Scientist: The target is UPF0145 protein KKC1_16190, from Clostridia.

Target sequence: MILETCELKQDYEVLGLVKGSRVRAVNALNDMTSALKNIIGGELGSYSKLLKETRDAVMDDMIKEAKALGADATIAVRFTSSQVAQGSAEIVVYGTAIKLKG

Starting minibinder: SPEEDREFRRRGRRVARIARRNARRTGETKEAVLIPDDGSYGMVSLPPDAPDDDEAYANEMLAQAKAQ

All structures and binding outcomes here are computed rather than measured.

The first round changes binder Val33 to Leu, in strand 1. What happens?

Colleague: It underperforms in silico. Valine rests against target Ile63 and forms a backbone hydrogen bond with Thr74, whereas the leucine variant cannot be placed reliably. Valine's beta-branched shape may suit this strand better.

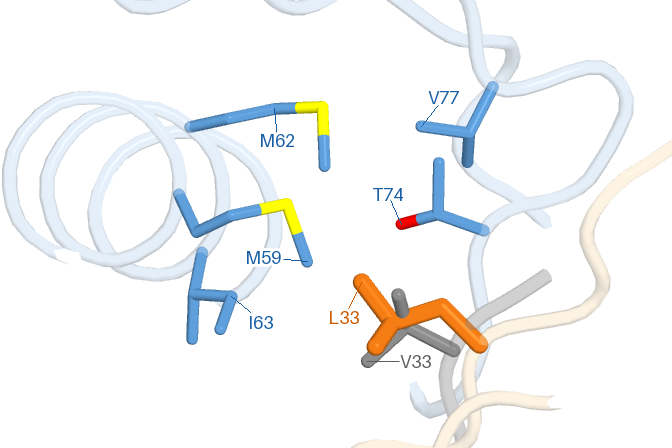
Val33 to Leu, with the old side chain gray, the new one orange, and target residues including Ile63 and Thr74 blue. Here and below, any dashes link polar atoms that lie close in one sampled model; the description keeps to bonds found in a majority of the models.

Scientist: And Ile35 to Ala, further along that strand?

Colleague: Predicted affinity holds about level. Isoleucine touches target Ile63, Lys67, Asp72 and Ala73 and pairs with Asp72's backbone; alanine keeps only Ile63. New contacts elsewhere, including a salt bridge from binder Arg21 to target Asp11, may compensate. The starting design remains the baseline.

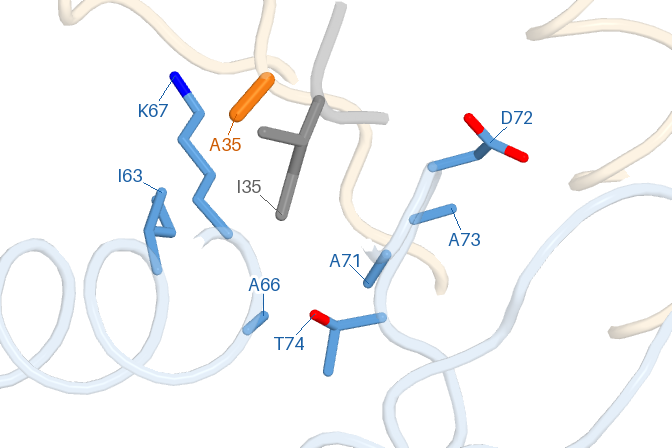
Ile35 to Ala, near target Ile63, Lys67, Asp72 and Ala73.

Scientist: What about Val33 to Ala?

Colleague: That is a far poorer predicted binder. Valine's contacts with target Ile63 and Thr74 give way to an uncertain placement. Alanine is smaller and less inclined to form strands, which could undermine the pairing.

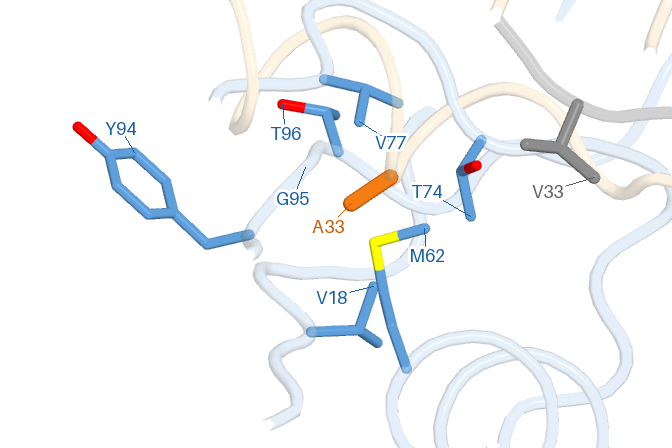
Val33 to Ala, overlaid on the baseline pose near target Met62, Thr74 and Val77.

Scientist: How does Lys30 to Ile fare, also in strand 1?

Colleague: Predicted affinity rises sharply, and this becomes the baseline. Lysine had no lasting target contact, and isoleucine only grazes target Ala76. Binder Val15 gains target Ala73, and binder Ile18 and Arg21 reach target Asp11, though contacts from binder Ile18 to target Ile75 and binder Met43 to target Met59 disappear. Isoleucine may help mainly by favoring the strand conformation.

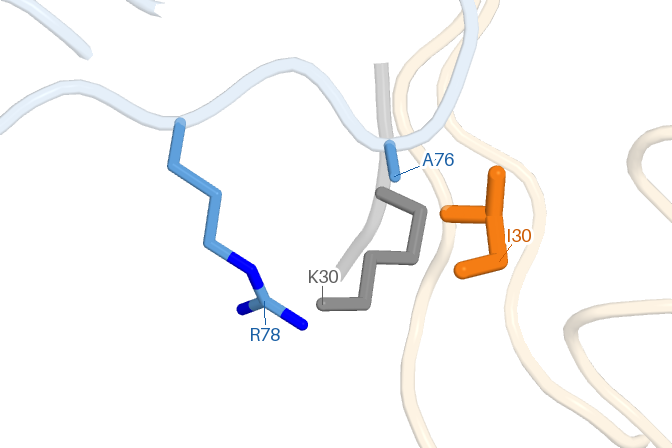
Lys30 to Ile, beside target Ala76 and Arg78.

Scientist: With Ile30 carried forward, what does Thr29 to Trp do in the adjoining loop?

Colleague: The modelled interaction gets weaker. Threonine brushed target Arg78, and the swap adds a backbone hydrogen bond there, but binder Ile18 loses target Asp11. The bulky ring may be awkward for this loop.

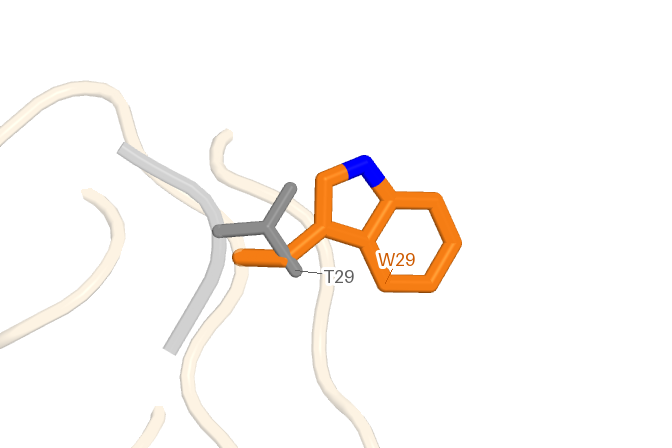
Thr29 to Trp, with no target residue close enough to draw.

Scientist: Suppose Val33 to Leu is repeated on this baseline?

Colleague: It underperforms again in silico. Leucine keeps the backbone bond to target Thr74 and adds Met59 and Ile63, while binder Ile18 and Arg21 let go of target Asp11. Fitting the longer side chain may shift the binder.

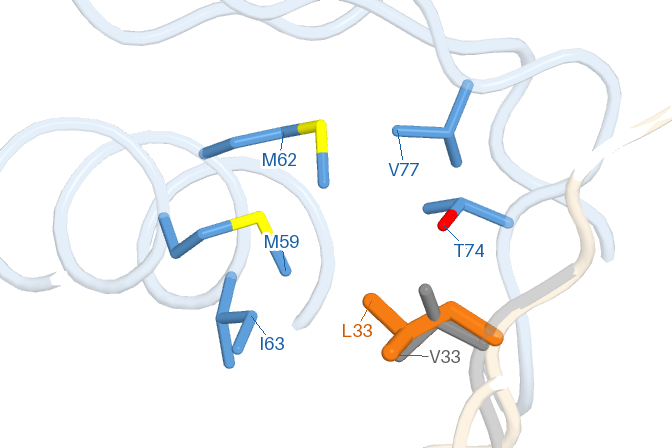
Val33 to Leu, facing target Met59, Ile63 and Thr74.

Scientist: And Val33 to Arg?

Colleague: Predicted affinity falls steeply. Arginine also keeps target Thr74 and reaches Met59 and Ile63, but puts a charge against those nonpolar side chains, which is probably costly. The same contacts with target Asp11 vanish, and binder Glu31 stops leaning on target Val77.

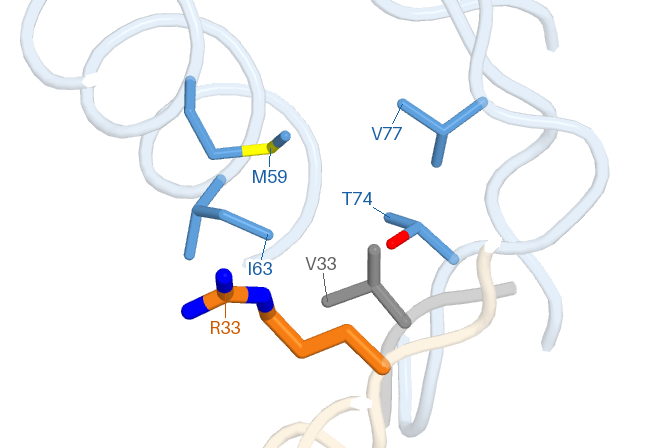
Val33 to Arg, among target Met59, Ile63, Thr74 and Val77.

Scientist: In the binder's first helix, what comes of Arg14 to Asn?

Colleague: The modelled interaction is much the same, so Arg14 stays. Asparagine still touches target Leu100 but lacks arginine's hydrogen bonds to the Asp11 and Lys101 backbones. A new bond from binder Arg10 to target Gly102 may offset that.

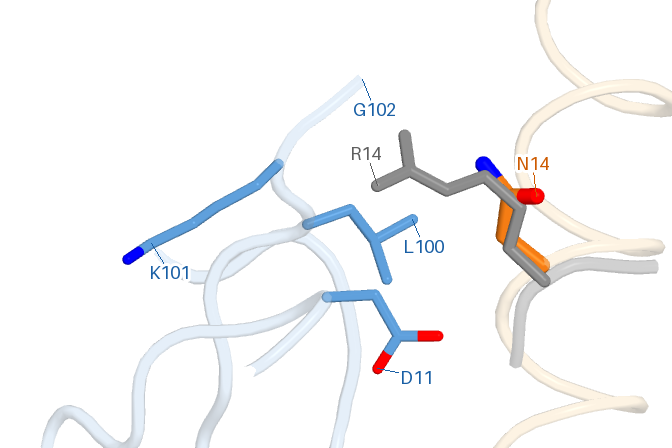
Arg14 to Asn, with target Asp11, Leu100, Lys101 and Gly102.

Scientist: Back in strand 1, what about Leu34 to Gly?

Colleague: It is predicted to destabilize the complex severely. Leucine only skims target Asp72 and Ala73, yet with glycine no dependable binding arrangement emerges. Glycine's flexibility may loosen the strand or the binder's fold.

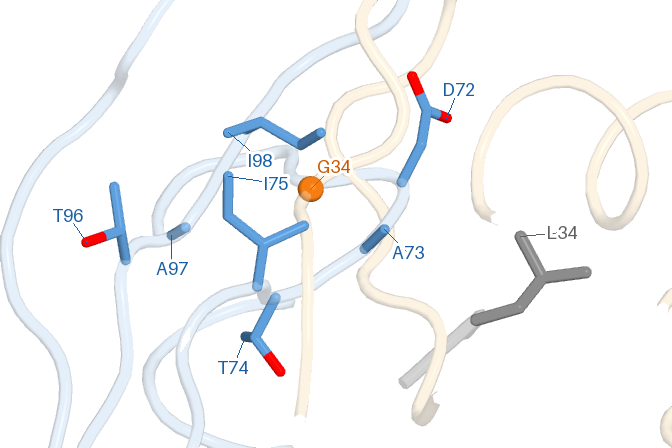
Leu34 to Gly, overlaid on the baseline pose near target Asp72, Ala73 and Thr74.

Scientist: This round changes binder loop residue Glu28 to Arg. What follows?

Colleague: Predicted binding hardly moves, and the baseline stands. Glutamate's salt bridge with target Arg78 becomes a glancing contact, suggesting that the charge pair contributes little.

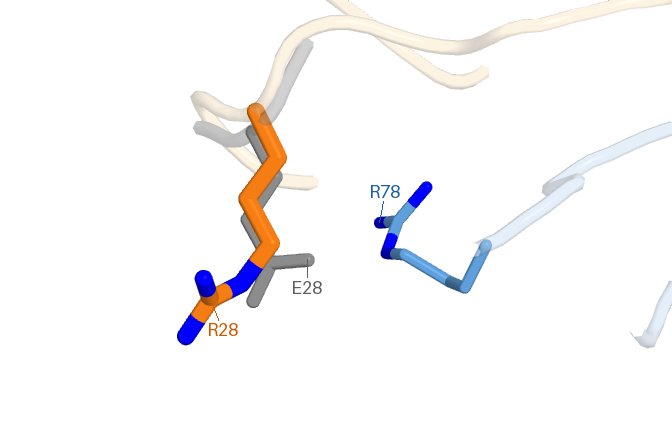
Glu28 to Arg, beside target Arg78.

Scientist: How about Ile18 to Trp, in helix 1?

Colleague: It underperforms badly in silico. Isoleucine lies against target Asp11 and Tyr12, tryptophan against Tyr12 and Ile75. Binder Val15 loses target Ala73, binder Arg21 its salt bridge, and binder Glu31 its packing with target Val77. The ring may be too large for the helix to settle.

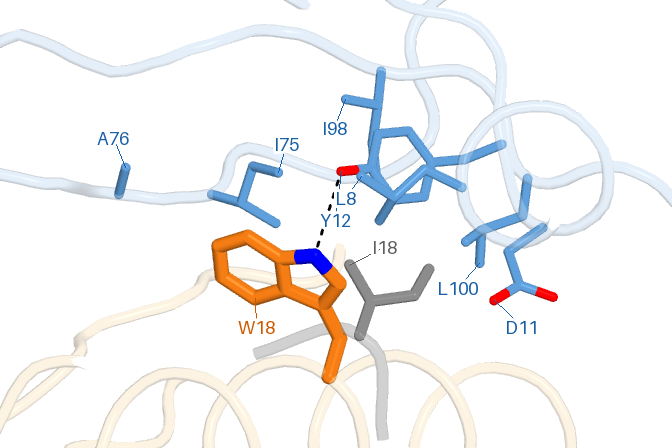
Ile18 to Trp, near target Asp11, Tyr12 and Ile75.

Scientist: What does Glu31 to Ile do in strand 1?

Colleague: It is a comparable predicted binder and is not kept. Both residues pair with the backbone of target Ala76 and Val77 and rest against Val77. Those main-chain bonds need no particular side-chain chemistry, which may explain the tolerance.

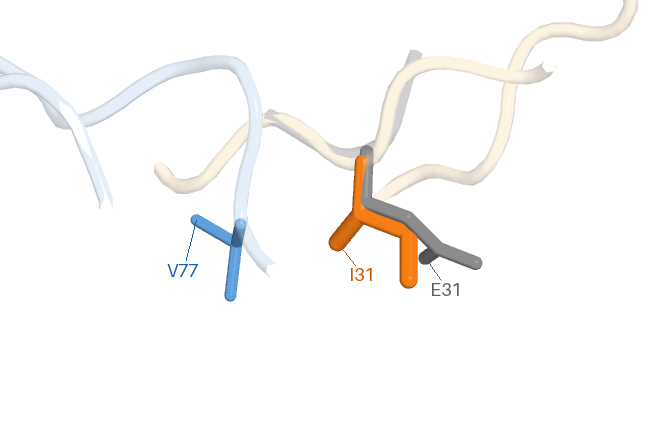
Glu31 to Ile, next to target Val77.

Scientist: And Leu34 to Val?

Colleague: Predicted affinity is essentially unchanged, so leucine stays. Valine makes the same faint contact with target Asp72 and Ala73. Taken with glycine, this suggests the position needs a hydrophobic, strand-compatible residue for structural support.

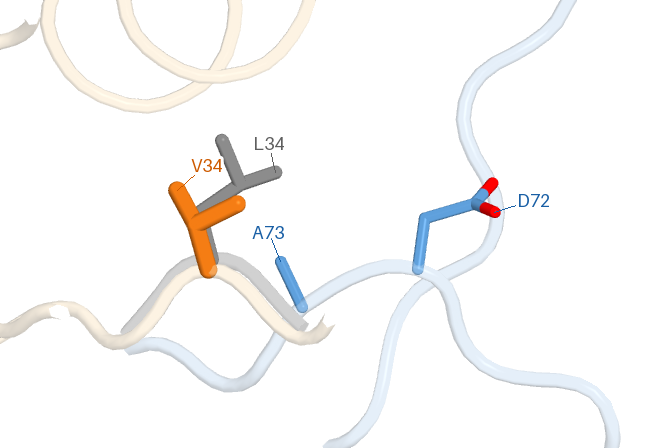
Leu34 to Val, alongside target Asp72 and Ala73.

Scientist: Returning to the loop, how does Glu28 to Tyr do?

Colleague: It makes a poorer predicted binder. The salt bridge to target Arg78 goes, and tyrosine finds no stable partner. Arginine lost that bridge without penalty, so the contacts alone don't explain this.

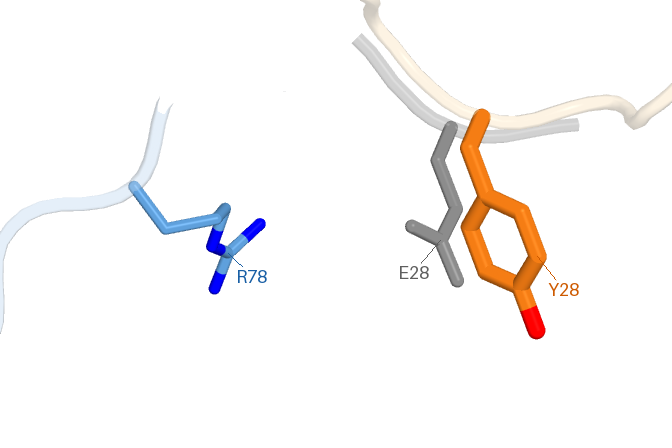
Glu28 to Tyr, near target Arg78.

Scientist: What about Leu46 to Ile, in the binder's second strand?

Colleague: The two perform alike in silico, leaving the baseline in place. Neither residue consistently meets the target. Among the shifts elsewhere, binder Arg17 replaces Arg21 as the salt-bridge partner of target Asp11.

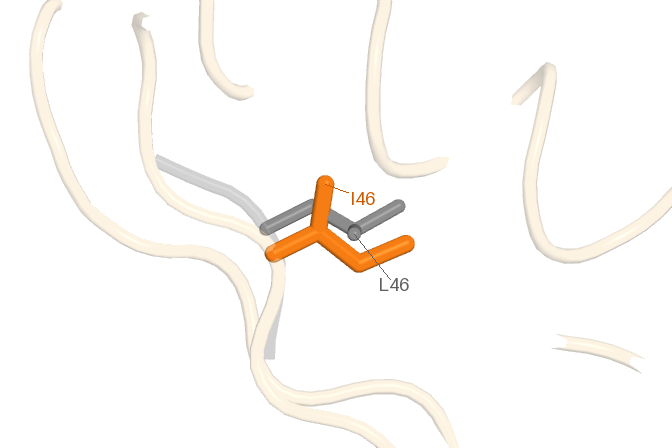
Leu46 to Ile, with no target residue within drawing range.

Scientist: And Ile35 to Asn, in strand 1?

Colleague: The modelled interaction gets much weaker. Isoleucine's contacts around target Ile63 and Ala73 give way to an unreliable pose. Since alanine was tolerated in the starting design, polarity seems a likelier problem than reduced size.

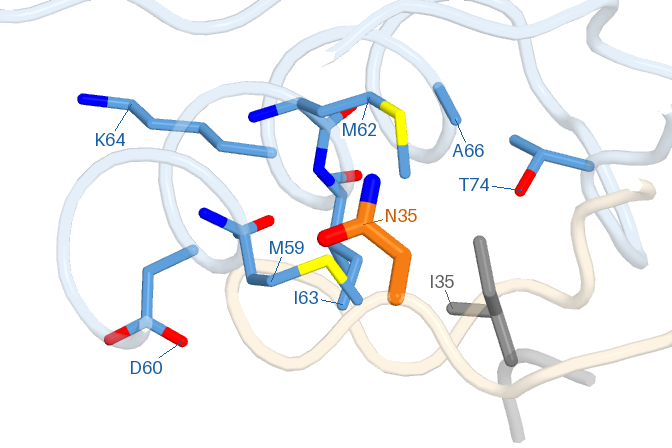
Ile35 to Asn, overlaid on the baseline pose near target Ile63, Ala66 and Thr74.

Scientist: Next door, what happens with Pro36 to Ala?

Colleague: It outperforms the baseline in silico and replaces it. Either residue only brushes target Lys67. Binder Arg17 gains a salt bridge to target Asp11 and binder Met43 meets target Val77, while binder Ala32 leaves target Ile75. Removing proline's rigid ring may let the strand's end relax.

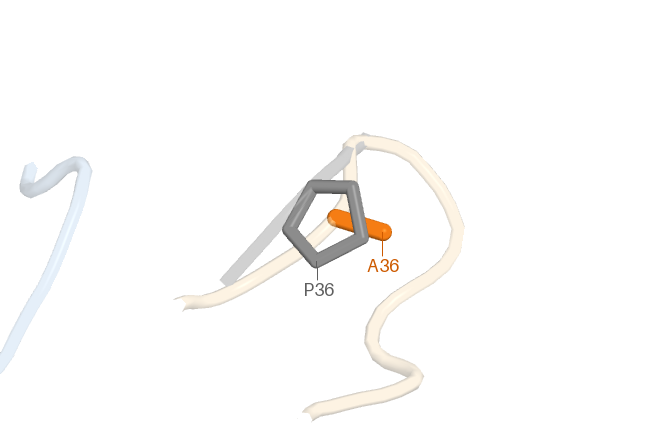
Pro36 to Ala, with no target residue near enough to show.

Scientist: With Ile30 and Ala36 in place, what does Glu31 to Lys give?

Colleague: There is no appreciable change in predicted affinity, and Glu31 stays. Despite the reversed charge, the backbone bonds to target Ala76 and Val77 persist, although binder Met43 loses its Val77 contact.

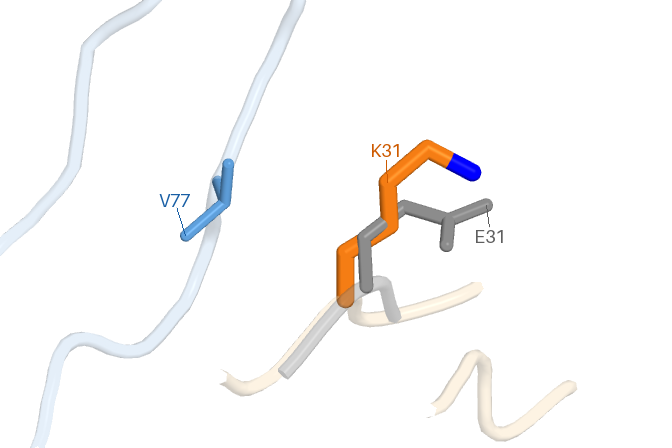
Glu31 to Lys, beside target Val77.

Scientist: And Asp37 to Glu, in the loop after strand 1?

Colleague: The modelled complex is about as stable, so the swap is dropped. Both residues make a backbone hydrogen bond with target Lys67, and the extra length appears irrelevant.

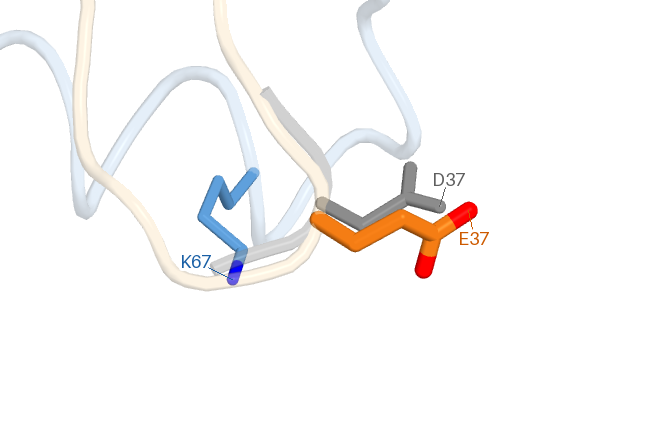
Asp37 to Glu, next to target Lys67.

Scientist: Which design comes out best overall?

Colleague: The one carrying Lys30 to Ile and Pro36 to Ala. It is a far better predicted binder than the start, with a confidently modelled interface.

Final sequence: SPEEDREFRRRGRRVARIARRNARRTGETIEAVLIADDGSYGMVSLPPDAPDDDEAYANEMLAQAKAQ

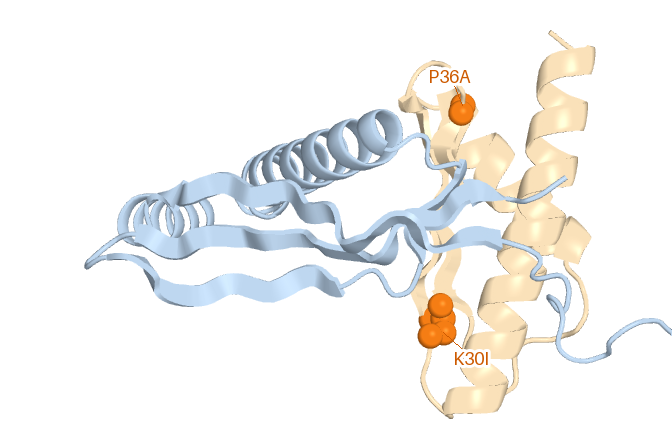
The final complex, with the target pale blue, the binder pale orange, and binder Ile30 and Ala36 as orange spheres.

Scientist: So what does this target want from a binder?

Colleague: The predictions favor a strand whose positions 31, 33 and 35 pair with the target backbone between Asp72 and Val77. Position 33 does best with valine, while 35 appears to need a nonpolar side chain near target Ile63, and 31 accepts acidic, basic or hydrophobic residues. Positions with little target contact matter too, perhaps by supporting the strand: isoleucine is favored at 30, leucine or valine at 34, and alanine over proline at 36.

On the helix, hydrophobic binder Val15 covers target Ala73 and Leu100, and binder Ile18 meets target Tyr12. Binder Arg11 and Arg17 form salt bridges with target Asp72 and Asp11, respectively. From strand 2, binder Tyr41 and Met43 cover target Met59, Ile63 and Val77. Of these binder residues, only Ile18 is tested by a swap.

The predictions argue against alanine, leucine or arginine at binder position 33, glycine at 34, asparagine at 35, tryptophan at 18 or 29, and tyrosine at 28. They seem to reward a well-formed strand more than extra contacts from larger side chains.